Side-chain swaps in an antibody against a ubiquitin-like protein

The target is a ubiquitin-like domain-containing protein from Rotaria, possibly just one domain: MYFLVLFEPTGERIIYQNEKPSETVTVKDLLEWITDRFHFETGTGEIGNRRLSLLYDNTELQLHWFLRDINIRFGATVKCAVIEG

The starting antibody Fv, with VH and VL each numbered sequentially: VH: EVQLQQSGAELVRPGASVKLSCKASGYTFTDLWIHWVKQTPVHGLEWIGAIYAGNGKIVYNQKFKGKATLTADISSTTAYMELRSLTSEDSAVYFCISRPYETRISYWGQGTTLTVSS VL: DIVMTQSPSSLAVSAGEKVTLSCKSSQSVLLSQLEKNLLAWYQQKPGLSPTLLIYWASKRASGVPDRFTGSGSGTDFTLTITSVQAEDLAVYYCKQSFKTPTFGGGTKLEIK

The two are predicted to dock like this:
């Protein structure tokens, strides 16, 4: 699985490549992966009372969904936004 | 092997301005957030703000708006912090910090000591 | 701003002892969506820059020895150092990044 994550608060981009043997990666797992890379040490401190949202083809991805079932196109962009909770 | 090399100690007079530097190497500079932290014996560690070198986006701690100005120069892979209208309260050690998102290792510069002498 | 309060302000222990350092936040630092507490611990040895020990309250940063254990949730956090060693002489800071990052006042650990 290969796609671009656009972290909208900063405009940062990173390629997600799923090299795990397991095909059970959820949207929540992807958000943790993003948060481990962008938020804490380099974090904006802007999360506060807000939440993270992942968008693909104008659809907000739900935390319990498996990435495999979403059919993210090879080389597509998934946007990570900070929105009001 | 990211390295953050900070400029040397500064001794300045009240009312002046100073520009501290943080030269990054060992990683694509335009992929880095550079954070700045102030350390004093009285207040400990205080986060000043951060700049994303790729597009110049800046986030300031509200406490330091008007005091600090963050910039980045891509051609020299150097981040800068200008402190203006210096007072003795600005005397501190200042650190720059970055955690590249691919390595997830936190790197700190060696610190720059600023002394504002009345 | 979220106020971070550390205790004790200092302590001295013998090598091999277990120590527990406290950090309390004035409001929750839990990102409930991911069930992650946005709380980090740093170690600053004399004359050196701080280094990251723990983030997400309990996850050790790369290269950090197993004797450093972070725990807690919400507003109450603990750094535990088992079998303290001479090189653990440092000031330990907690930091939250749930909002504008703020640090605690630090705990100075001395080895007798």
């Amino acid at each position: 699985m290969y796609f671009l994550v656009l972290f909208e608060p900063t405009g940062e981009r990173i390629i997600y490549q799923n090299e795990k043997p397991s095909e059970t990666v959820t949207v929540k797992d992807l958000l943790e992966w993003i948060t481990d890379r962008f938020h804490f040490e380099t974090g904006t401190g802007e999360i506060g009372n807000r939440r993270l949202s992942l968008l693909y083809d104008n659809t907000e991805l739900q935390l319990h969904w498996f990435l495999r079932d979403i059919n993210i196109r090879f080389g597509a962009t998934v946007k990570c936004a900070v929105i009001e909770g | 092997e990211v390295q953050l090399q900070q400029s040397g100690a500064e001794l300045v007079r009240p009312g002046a301005s100073v520009k501290l530097s943080c030269k990054a190497s060992g990683y694509t500079f335009t992929d880095l957030w550079i954070h700045w932290v102030k350390q004093t014996p009285v207040h400990g560690l205080e986060w000043i703000g951060a700049i994303y070198a790729g597009n110049g986006k800046i986030v300031y701690n509200q406490k330091f708006k008007g005091k600090a100005t963050l910039t980045a120069d891509i051609s020299s892979t150097t981040a800068y912090m200008e402190l203006r209208s210096l007072t003795s309260e600005d005397s501190a050690v200042y650190f720059c910090i970055s955690r590249p998102y691919e390595t997830r290792i936190s790197y700190w510069g060696q610190g720059t000591t600023l002394t504002v002498s009345s | 701003d979220i106020v971070m309060t550390q205790s004790p302000s200092s302590l001295a222990v013998s090598a091999g002892e277990k120590v527990t350092l406290s950090c309390k936040s004035s409001q929750s630092v839990l990102l409930s969506q991911l069930e992650k507490n946005l709380l980090a611990w740093y170690q600053q040895k004399p004359g050196l820059s701080p280094t990251l020990l723990i983030y997400w309250a309990s996850k050790r940063a790369s290269g950090v020895p197993d004797r450093f254990t972070g725990s807690g949730s919400g507003t109450d956090f603990t750094l535990t150092i088992t079998s303290v060693q001479a090189e653990d002489l440092a000031v330990y800071y907690c930091k939250q990044s749930f909002k504008t990052p703020t640090f605690g006042g630090g705990t100075k650990l001395e080895i007798k």

However plausible, these structures and binding effects are computed predictions, not measurements.

We begin with VH arginine 104 to leucine and VL lysine 36 to valine. The arginine salt-bridges target Asp36, and the lysine touches target Glu32. This variant ranks far lower than the start. Leucine stays against target Asp36 and Arg37 without pairing charges, and valine has no steady partner. VL salt bridges to target Lys28 and Asp36 also vanish, so lost electrostatic attraction is a likely cause.

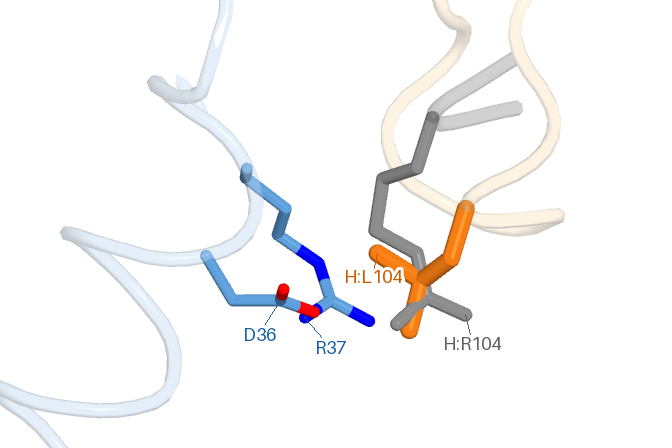
VH arginine 104 to leucine beside target Asp36 and Arg37, with the old side chain gray, the new orange and the target blue. The close-ups each come from a single predicted structure, whose polar contacts are dashed; the text goes by what most predictions agree on, which may be fewer bonds.

Next come VH arginine 104 to asparagine and, in VL, leucine 34 to isoleucine, lysine 36 to proline and tyrosine 55 to phenylalanine. The originals line the target's helix from Leu31 to Arg37. Binding is predicted to weaken greatly. The model cannot place this antibody reliably, so contacts offer no explanation.

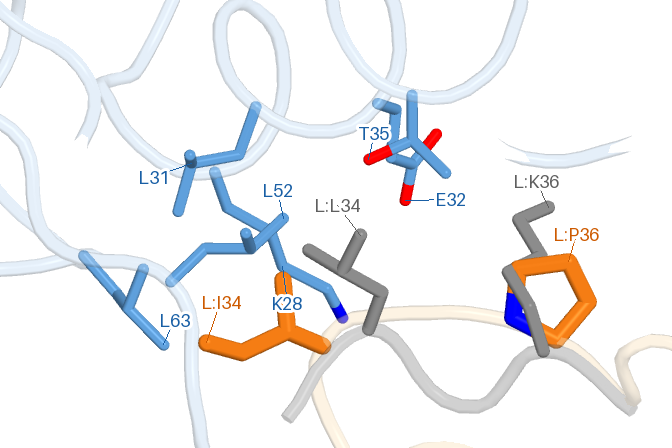
VL leucine 34 to isoleucine and lysine 36 to proline, overlaid on the earlier pose near target Leu31, Glu32 and Thr35.

Now take VH asparagine 55 to serine, with VL leucine 34 to isoleucine, phenylalanine 98 to proline and proline 101 to arginine. The originals meet the target at Thr10, the helix, Gly48 and, faintly, Gly45. The variant ranks lower. Serine loses the Thr10 backbone hydrogen bond, while the new proline bonds to target Ile47 and arginine reaches target Glu41. The pose shifts, perhaps because VL's third binding loop is reshaped.

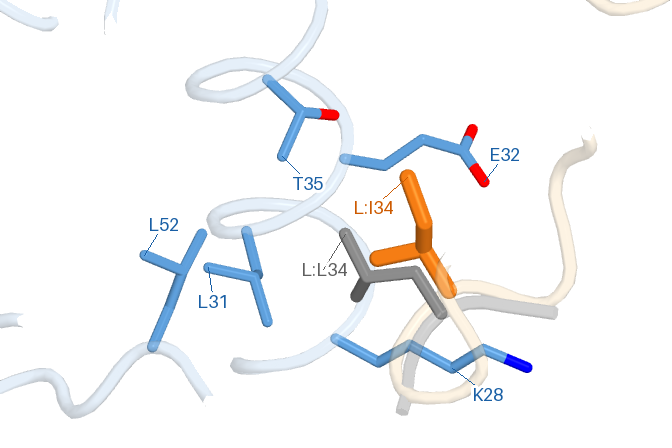
VL leucine 34 to isoleucine near target Leu31, Glu32 and Thr35.

Consider VH tyrosine 101 to proline and VL lysine 59 to arginine. The tyrosine hydrogen-bonds to the target's Arg13 backbone and rests against its Ile14, Arg37 and Phe38; the lysine pairs with its Asp36. By the model, binding is less likely. Both replacements merely graze the target, proline probably for lack of reach.

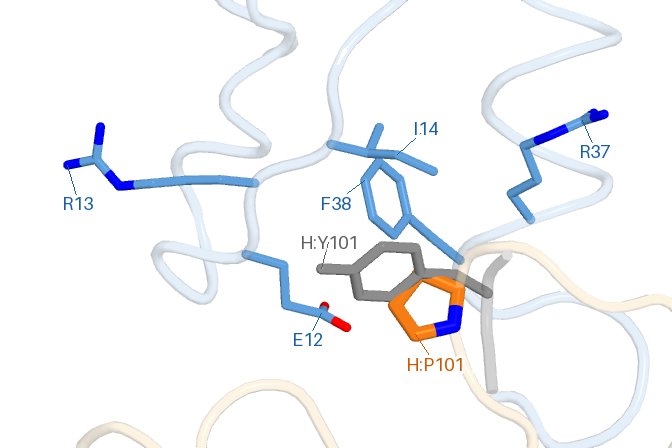
VH tyrosine 101 to proline near target Arg13, Ile14, Arg37 and Phe38.

In VH, we turn to arginine 99 to isoleucine and glutamate 102 to arginine. The original arginine salt-bridges target Asp36 and touches Glu41; the glutamate brushes target Ile14. This pair ranks lower. In a shifted pose, isoleucine meets target Phe40 and the new arginine hardly reaches Glu41. A hydrocarbon at VH 99 probably suits these acidic neighbors poorly.

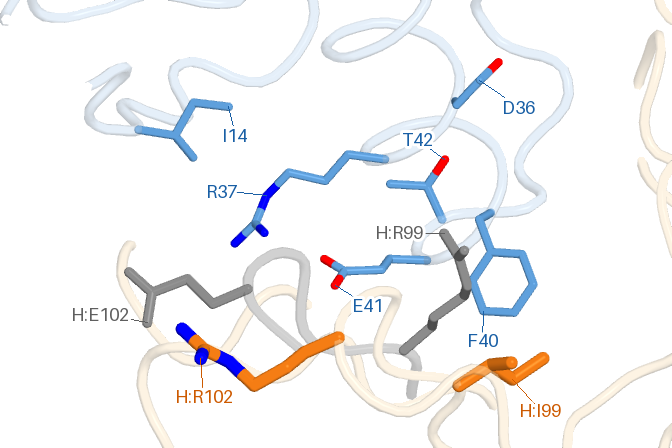
VH arginine 99 to isoleucine and glutamate 102 to arginine near target Asp36, Phe40 and Glu41.

Another variant combines VH aspartate 31 to asparagine, tyrosine 101 to phenylalanine and arginine 104 to glutamine with VL phenylalanine 98 to leucine. Their respective target partners include Glu12 (faintly), Arg13, Asp36 and Gly48. Predicted binding weakens. Leucine keeps the backbone bond to Gly48, but phenylalanine loses the Arg13 bond and glutamine replaces a salt bridge with a hydrogen bond. Those polar losses may matter.

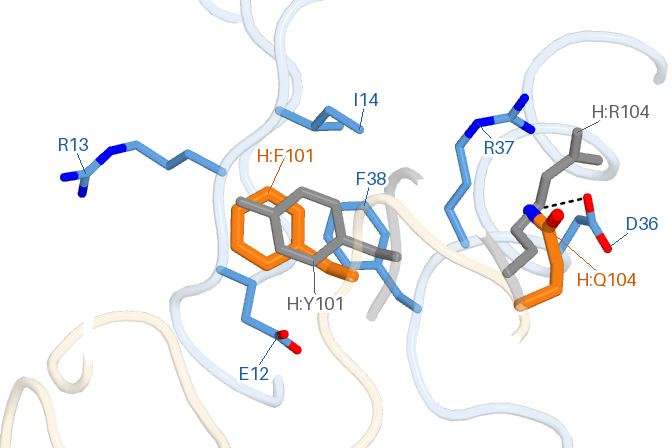
VH tyrosine 101 to phenylalanine and arginine 104 to glutamine near target Arg13, Asp36 and Phe38.

In VL, take tryptophan 56 to tyrosine and lysine 99 to histidine. The tryptophan covers target Thr35, Asp36 and Phe40, and the lysine touches target Gly48. The result ranks far lower. Histidine keeps its contact, while tyrosine trades the packing for a hydrogen bond to Asp36, suggesting that the broader ring fits better.

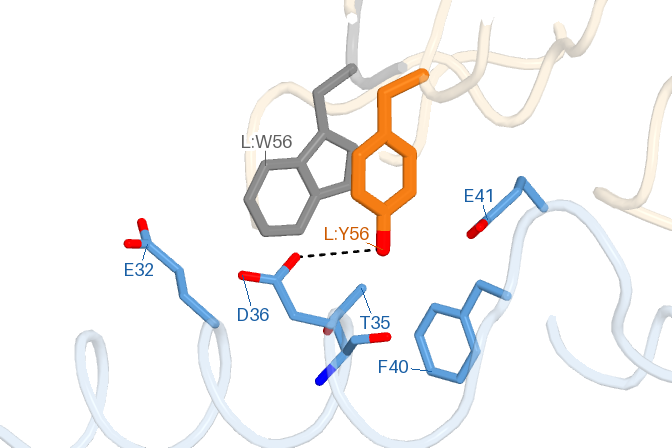
VL tryptophan 56 to tyrosine near target Thr35, Asp36 and Phe40.

Now come VH tryptophan 33 to threonine and tyrosine 101 to arginine, with VL glutamine 33 to phenylalanine and lysine 36 to arginine. The originals contact target Glu12, Arg13, Leu52 and Glu32, the first three through hydrogen bonds. The model finds binding far less likely. No dependable pose emerges, so blaming those bonds would be a guess.

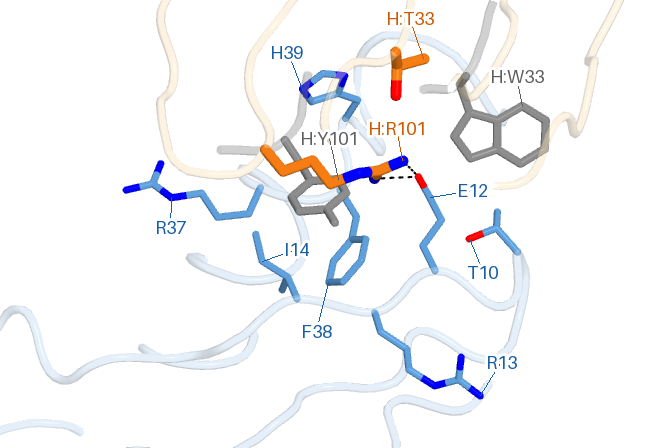
VH tyrosine 101 to arginine and tryptophan 33 to threonine near target Thr10, Glu12 and Arg13.

We move to VH tyrosine 52 to phenylalanine and serine 106 to arginine, with VL tyrosine 55 to lysine and serine 97 to alanine. These positions meet target Glu12, Glu41 (faintly), Asp36 and His39. The swaps are predicted to weaken binding. Arginine reaches target Phe40, but phenylalanine has no steady contact. Lysine pairs with Asp36 while VH Arg99 lets go of it, so the added charge may simply displace an existing partner.

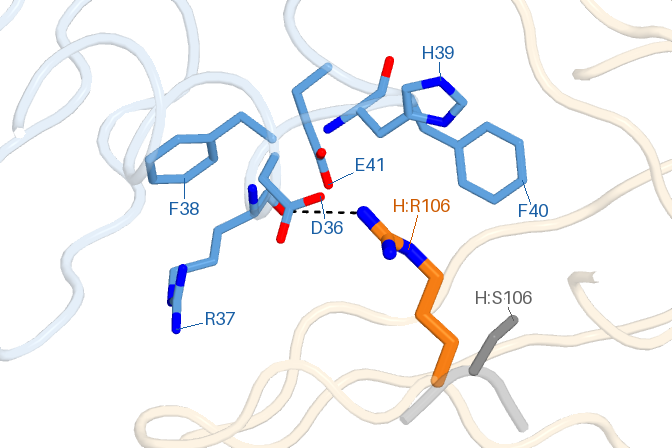
VH serine 106 to arginine near target Phe40 and Glu41, with the old binder overlaid on the new pose.

Within VL, consider glutamate 35 to tyrosine, leucine 38 to threonine, lysine 59 to glutamine and phenylalanine 98 to tyrosine. The originals contact target Lys28, His39, Asp36 and Gly48. This variant ranks far lower. Its placement is uncertain, though removing two salt-bridging charges could contribute.

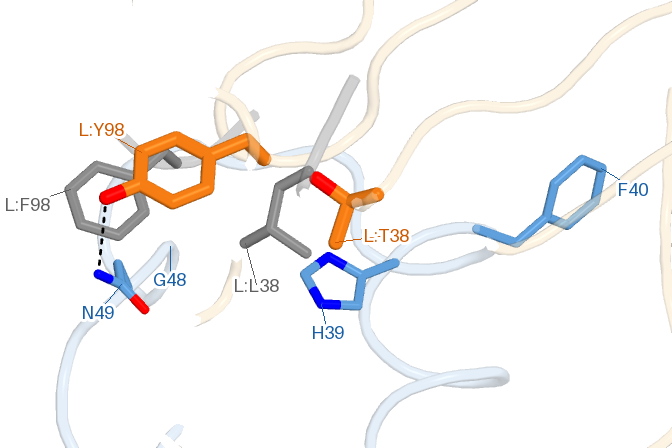
VL phenylalanine 98 to tyrosine and leucine 38 to threonine near target His39 and Gly48.

Next are VH tyrosine 101 to isoleucine and serine 106 to glycine, with VL serine 97 to tyrosine and lysine 99 to leucine. Their target partners include Arg13, Glu41 (faintly), His39 and Gly48. Binding becomes less likely, by the model. Isoleucine touches target Glu12 and Phe38, but the others scarcely engage. Lost hydrogen bonds to Arg13 and His39 may contribute.

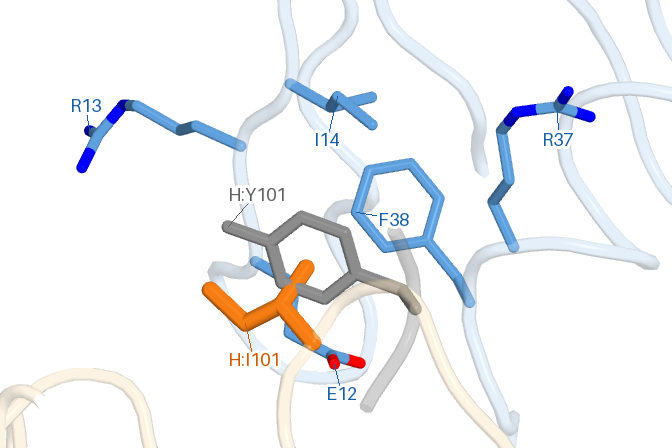
VH tyrosine 101 to isoleucine near target Glu12, Arg13 and Phe38.

Now VH tyrosine 101 to arginine joins VL leucine 34 to tyrosine, tyrosine 55 to lysine and phenylalanine 98 to leucine. The originals touch target Arg13, Leu31, Asp36 and Gly48, among others. The combination ranks lower. Arginine pairs with target Glu12 and lysine with Asp36, but existing VL salt bridges to target Lys28, Asp36 and Glu41 disappear, possibly outweighing the gains.

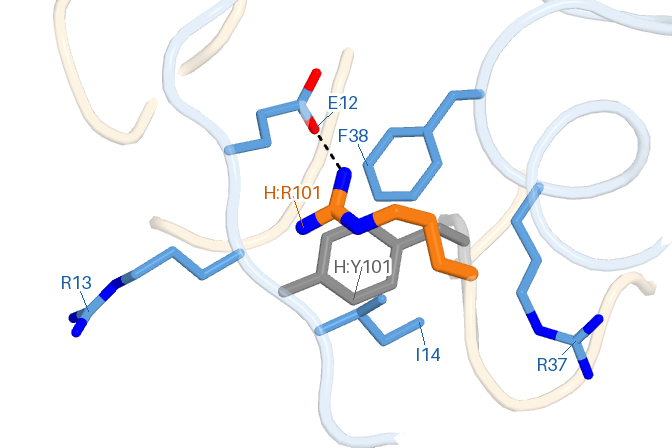
VH tyrosine 101 to arginine near target Glu12, Arg37 and Phe38.

Take VH serine 106 to asparagine, with VL tyrosine 55 to phenylalanine, serine 97 to proline and phenylalanine 98 to glycine. The first position skims target Glu41; the others hydrogen-bond to target Asp36, His39 and Gly48. Predicted binding weakens sharply. There is no trustworthy pose, but adjacent proline and glycine might distort the loop.

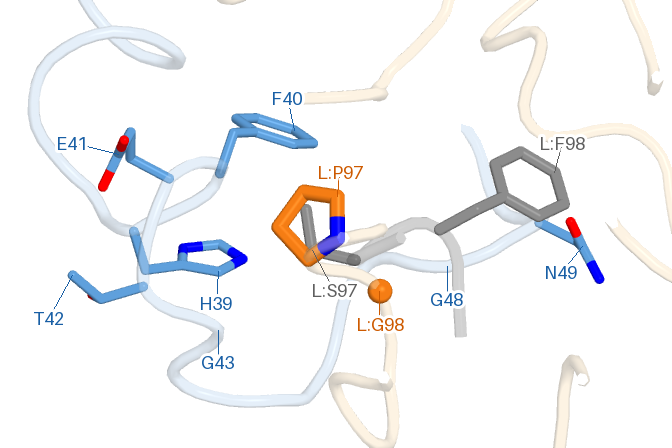
VL serine 97 to proline and phenylalanine 98 to glycine near target His39 and Gly48.

Still working from the start, we have VH tyrosine 52 to phenylalanine and tyrosine 101 to lysine. The first touches target Glu12; the second meets target Arg13, Ile14, Arg37 and Phe38. This variant ranks higher and becomes the running best. Both replacements keep their packing, although the Arg13 hydrogen bond and the VL Lys95 bridge to target Glu41 go. Positive charge near Glu12 might help, but the contacts do not explain the gain, and arginine here appeared only in lower-ranking combinations.

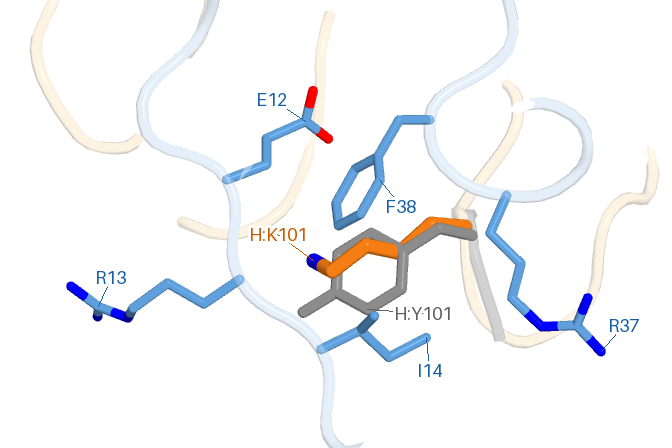
VH tyrosine 101 to lysine near target Glu12, Ile14, Arg37 and Phe38.

On that background come VH phenylalanine 52 to tyrosine and VL leucine 31 to isoleucine, leucine 34 to valine and phenylalanine 98 to valine. The outgoing residues touch the target's Glu12, Phe40, helix and Gly48. The variant ranks far lower than the running best. Isoleucine moves to target Ile47, while the others largely keep their partners. The cost may be indirect, since VH Arg99 loses its bridge to target Asp36 and VH His35 its hydrogen bond to target Thr42.

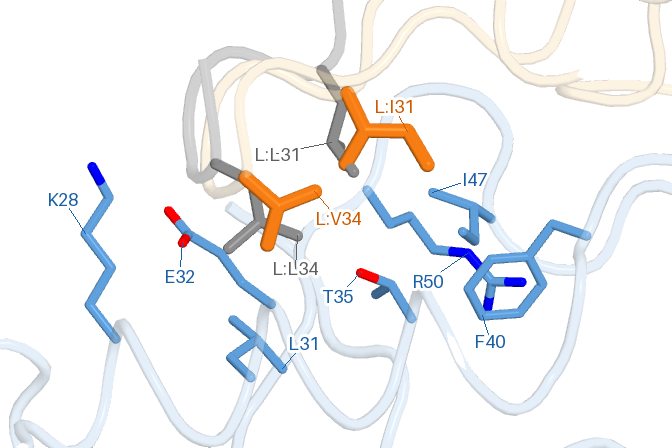
VL leucine 34 to valine and leucine 31 to isoleucine near target Thr35, Phe40 and Ile47.

From the same running best, take VL tyrosine 55 to valine, phenylalanine 98 to lysine, lysine 99 to serine and threonine 100 to glutamine. The tyrosine contacts target Asp36 and Glu41, the phenylalanine holds target Gly48, and the others brush target Gly45. The swaps are predicted to strengthen binding and are kept. Valine retains Glu41, and the new lysine preserves the backbone bond to Gly48. VH Arg99 gains a salt bridge to target Glu41 and a hydrogen bond to target Thr42, which may explain the improvement, though no single swap can claim it.

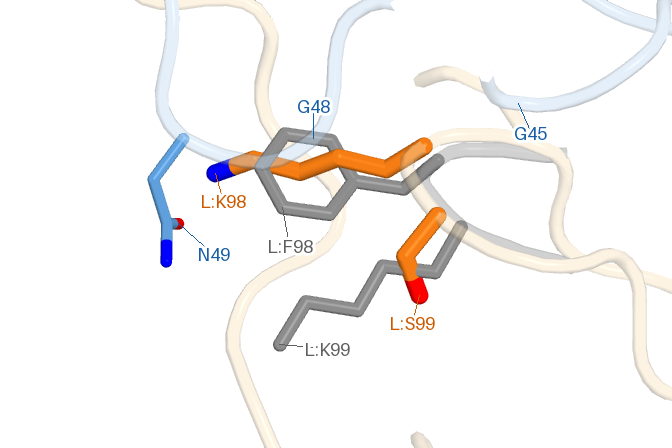
VL phenylalanine 98 to lysine and lysine 99 to serine near target Gly45, Gly48 and Asn49.

The overall best carries VH Phe52 and Lys101 with VL Val55, Lys98, Ser99 and Gln100, has a confidently modelled interface, and ranks far higher than the start: VH: EVQLQQSGAELVRPGASVKLSCKASGYTFTDLWIHWVKQTPVHGLEWIGAIFAGNGKIVYNQKFKGKATLTADISSTTAYMELRSLTSEDSAVYFCISRPKETRISYWGQGTTLTVSS VL: DIVMTQSPSSLAVSAGEKVTLSCKSSQSVLLSQLEKNLLAWYQQKPGLSPTLLIVWASKRASGVPDRFTGSGSGTDFTLTITSVQAEDLAVYYCKQSKSQPTFGGGTKLEIK

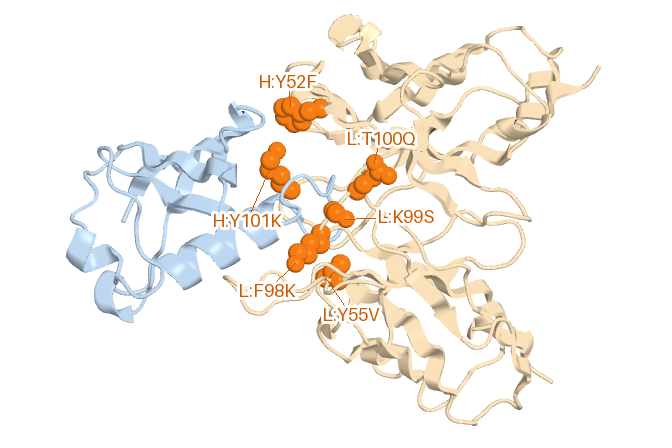
The final complex, with the target pale blue, the binder pale orange and side chains changed from the start as orange spheres.

So what does this target want? The predictions favor well-placed complementary charges. In the best design, VH Lys57, Arg99 and Lys101 pair with target Glu46, Glu41 and Glu12, while VH Glu102 and VL Glu35 pair with target Arg37 and Lys28. Salt bridges to target Asp36 often vanish in lower-ranking variants, yet the best design manages without them.

The predictions also favor broad rings at VH Trp33, against target Thr10 and Thr44, and VL Trp56, against target Thr35 and Phe40. VL Leu34 supplies hydrophobic packing on the target's helix, and polar VL Gln33 and small VL Ser97 bond to its backbone. VL 98 holds target Gly48 through its own backbone and need not be aromatic.

They argue against new prolines in the binding loops, smaller replacements for those tryptophans, losing the charge at VH 99 or 104, replacing VL Lys36, and adding charges that displace existing pairs. Every variant combines swaps, so each of these preferences remains an inference.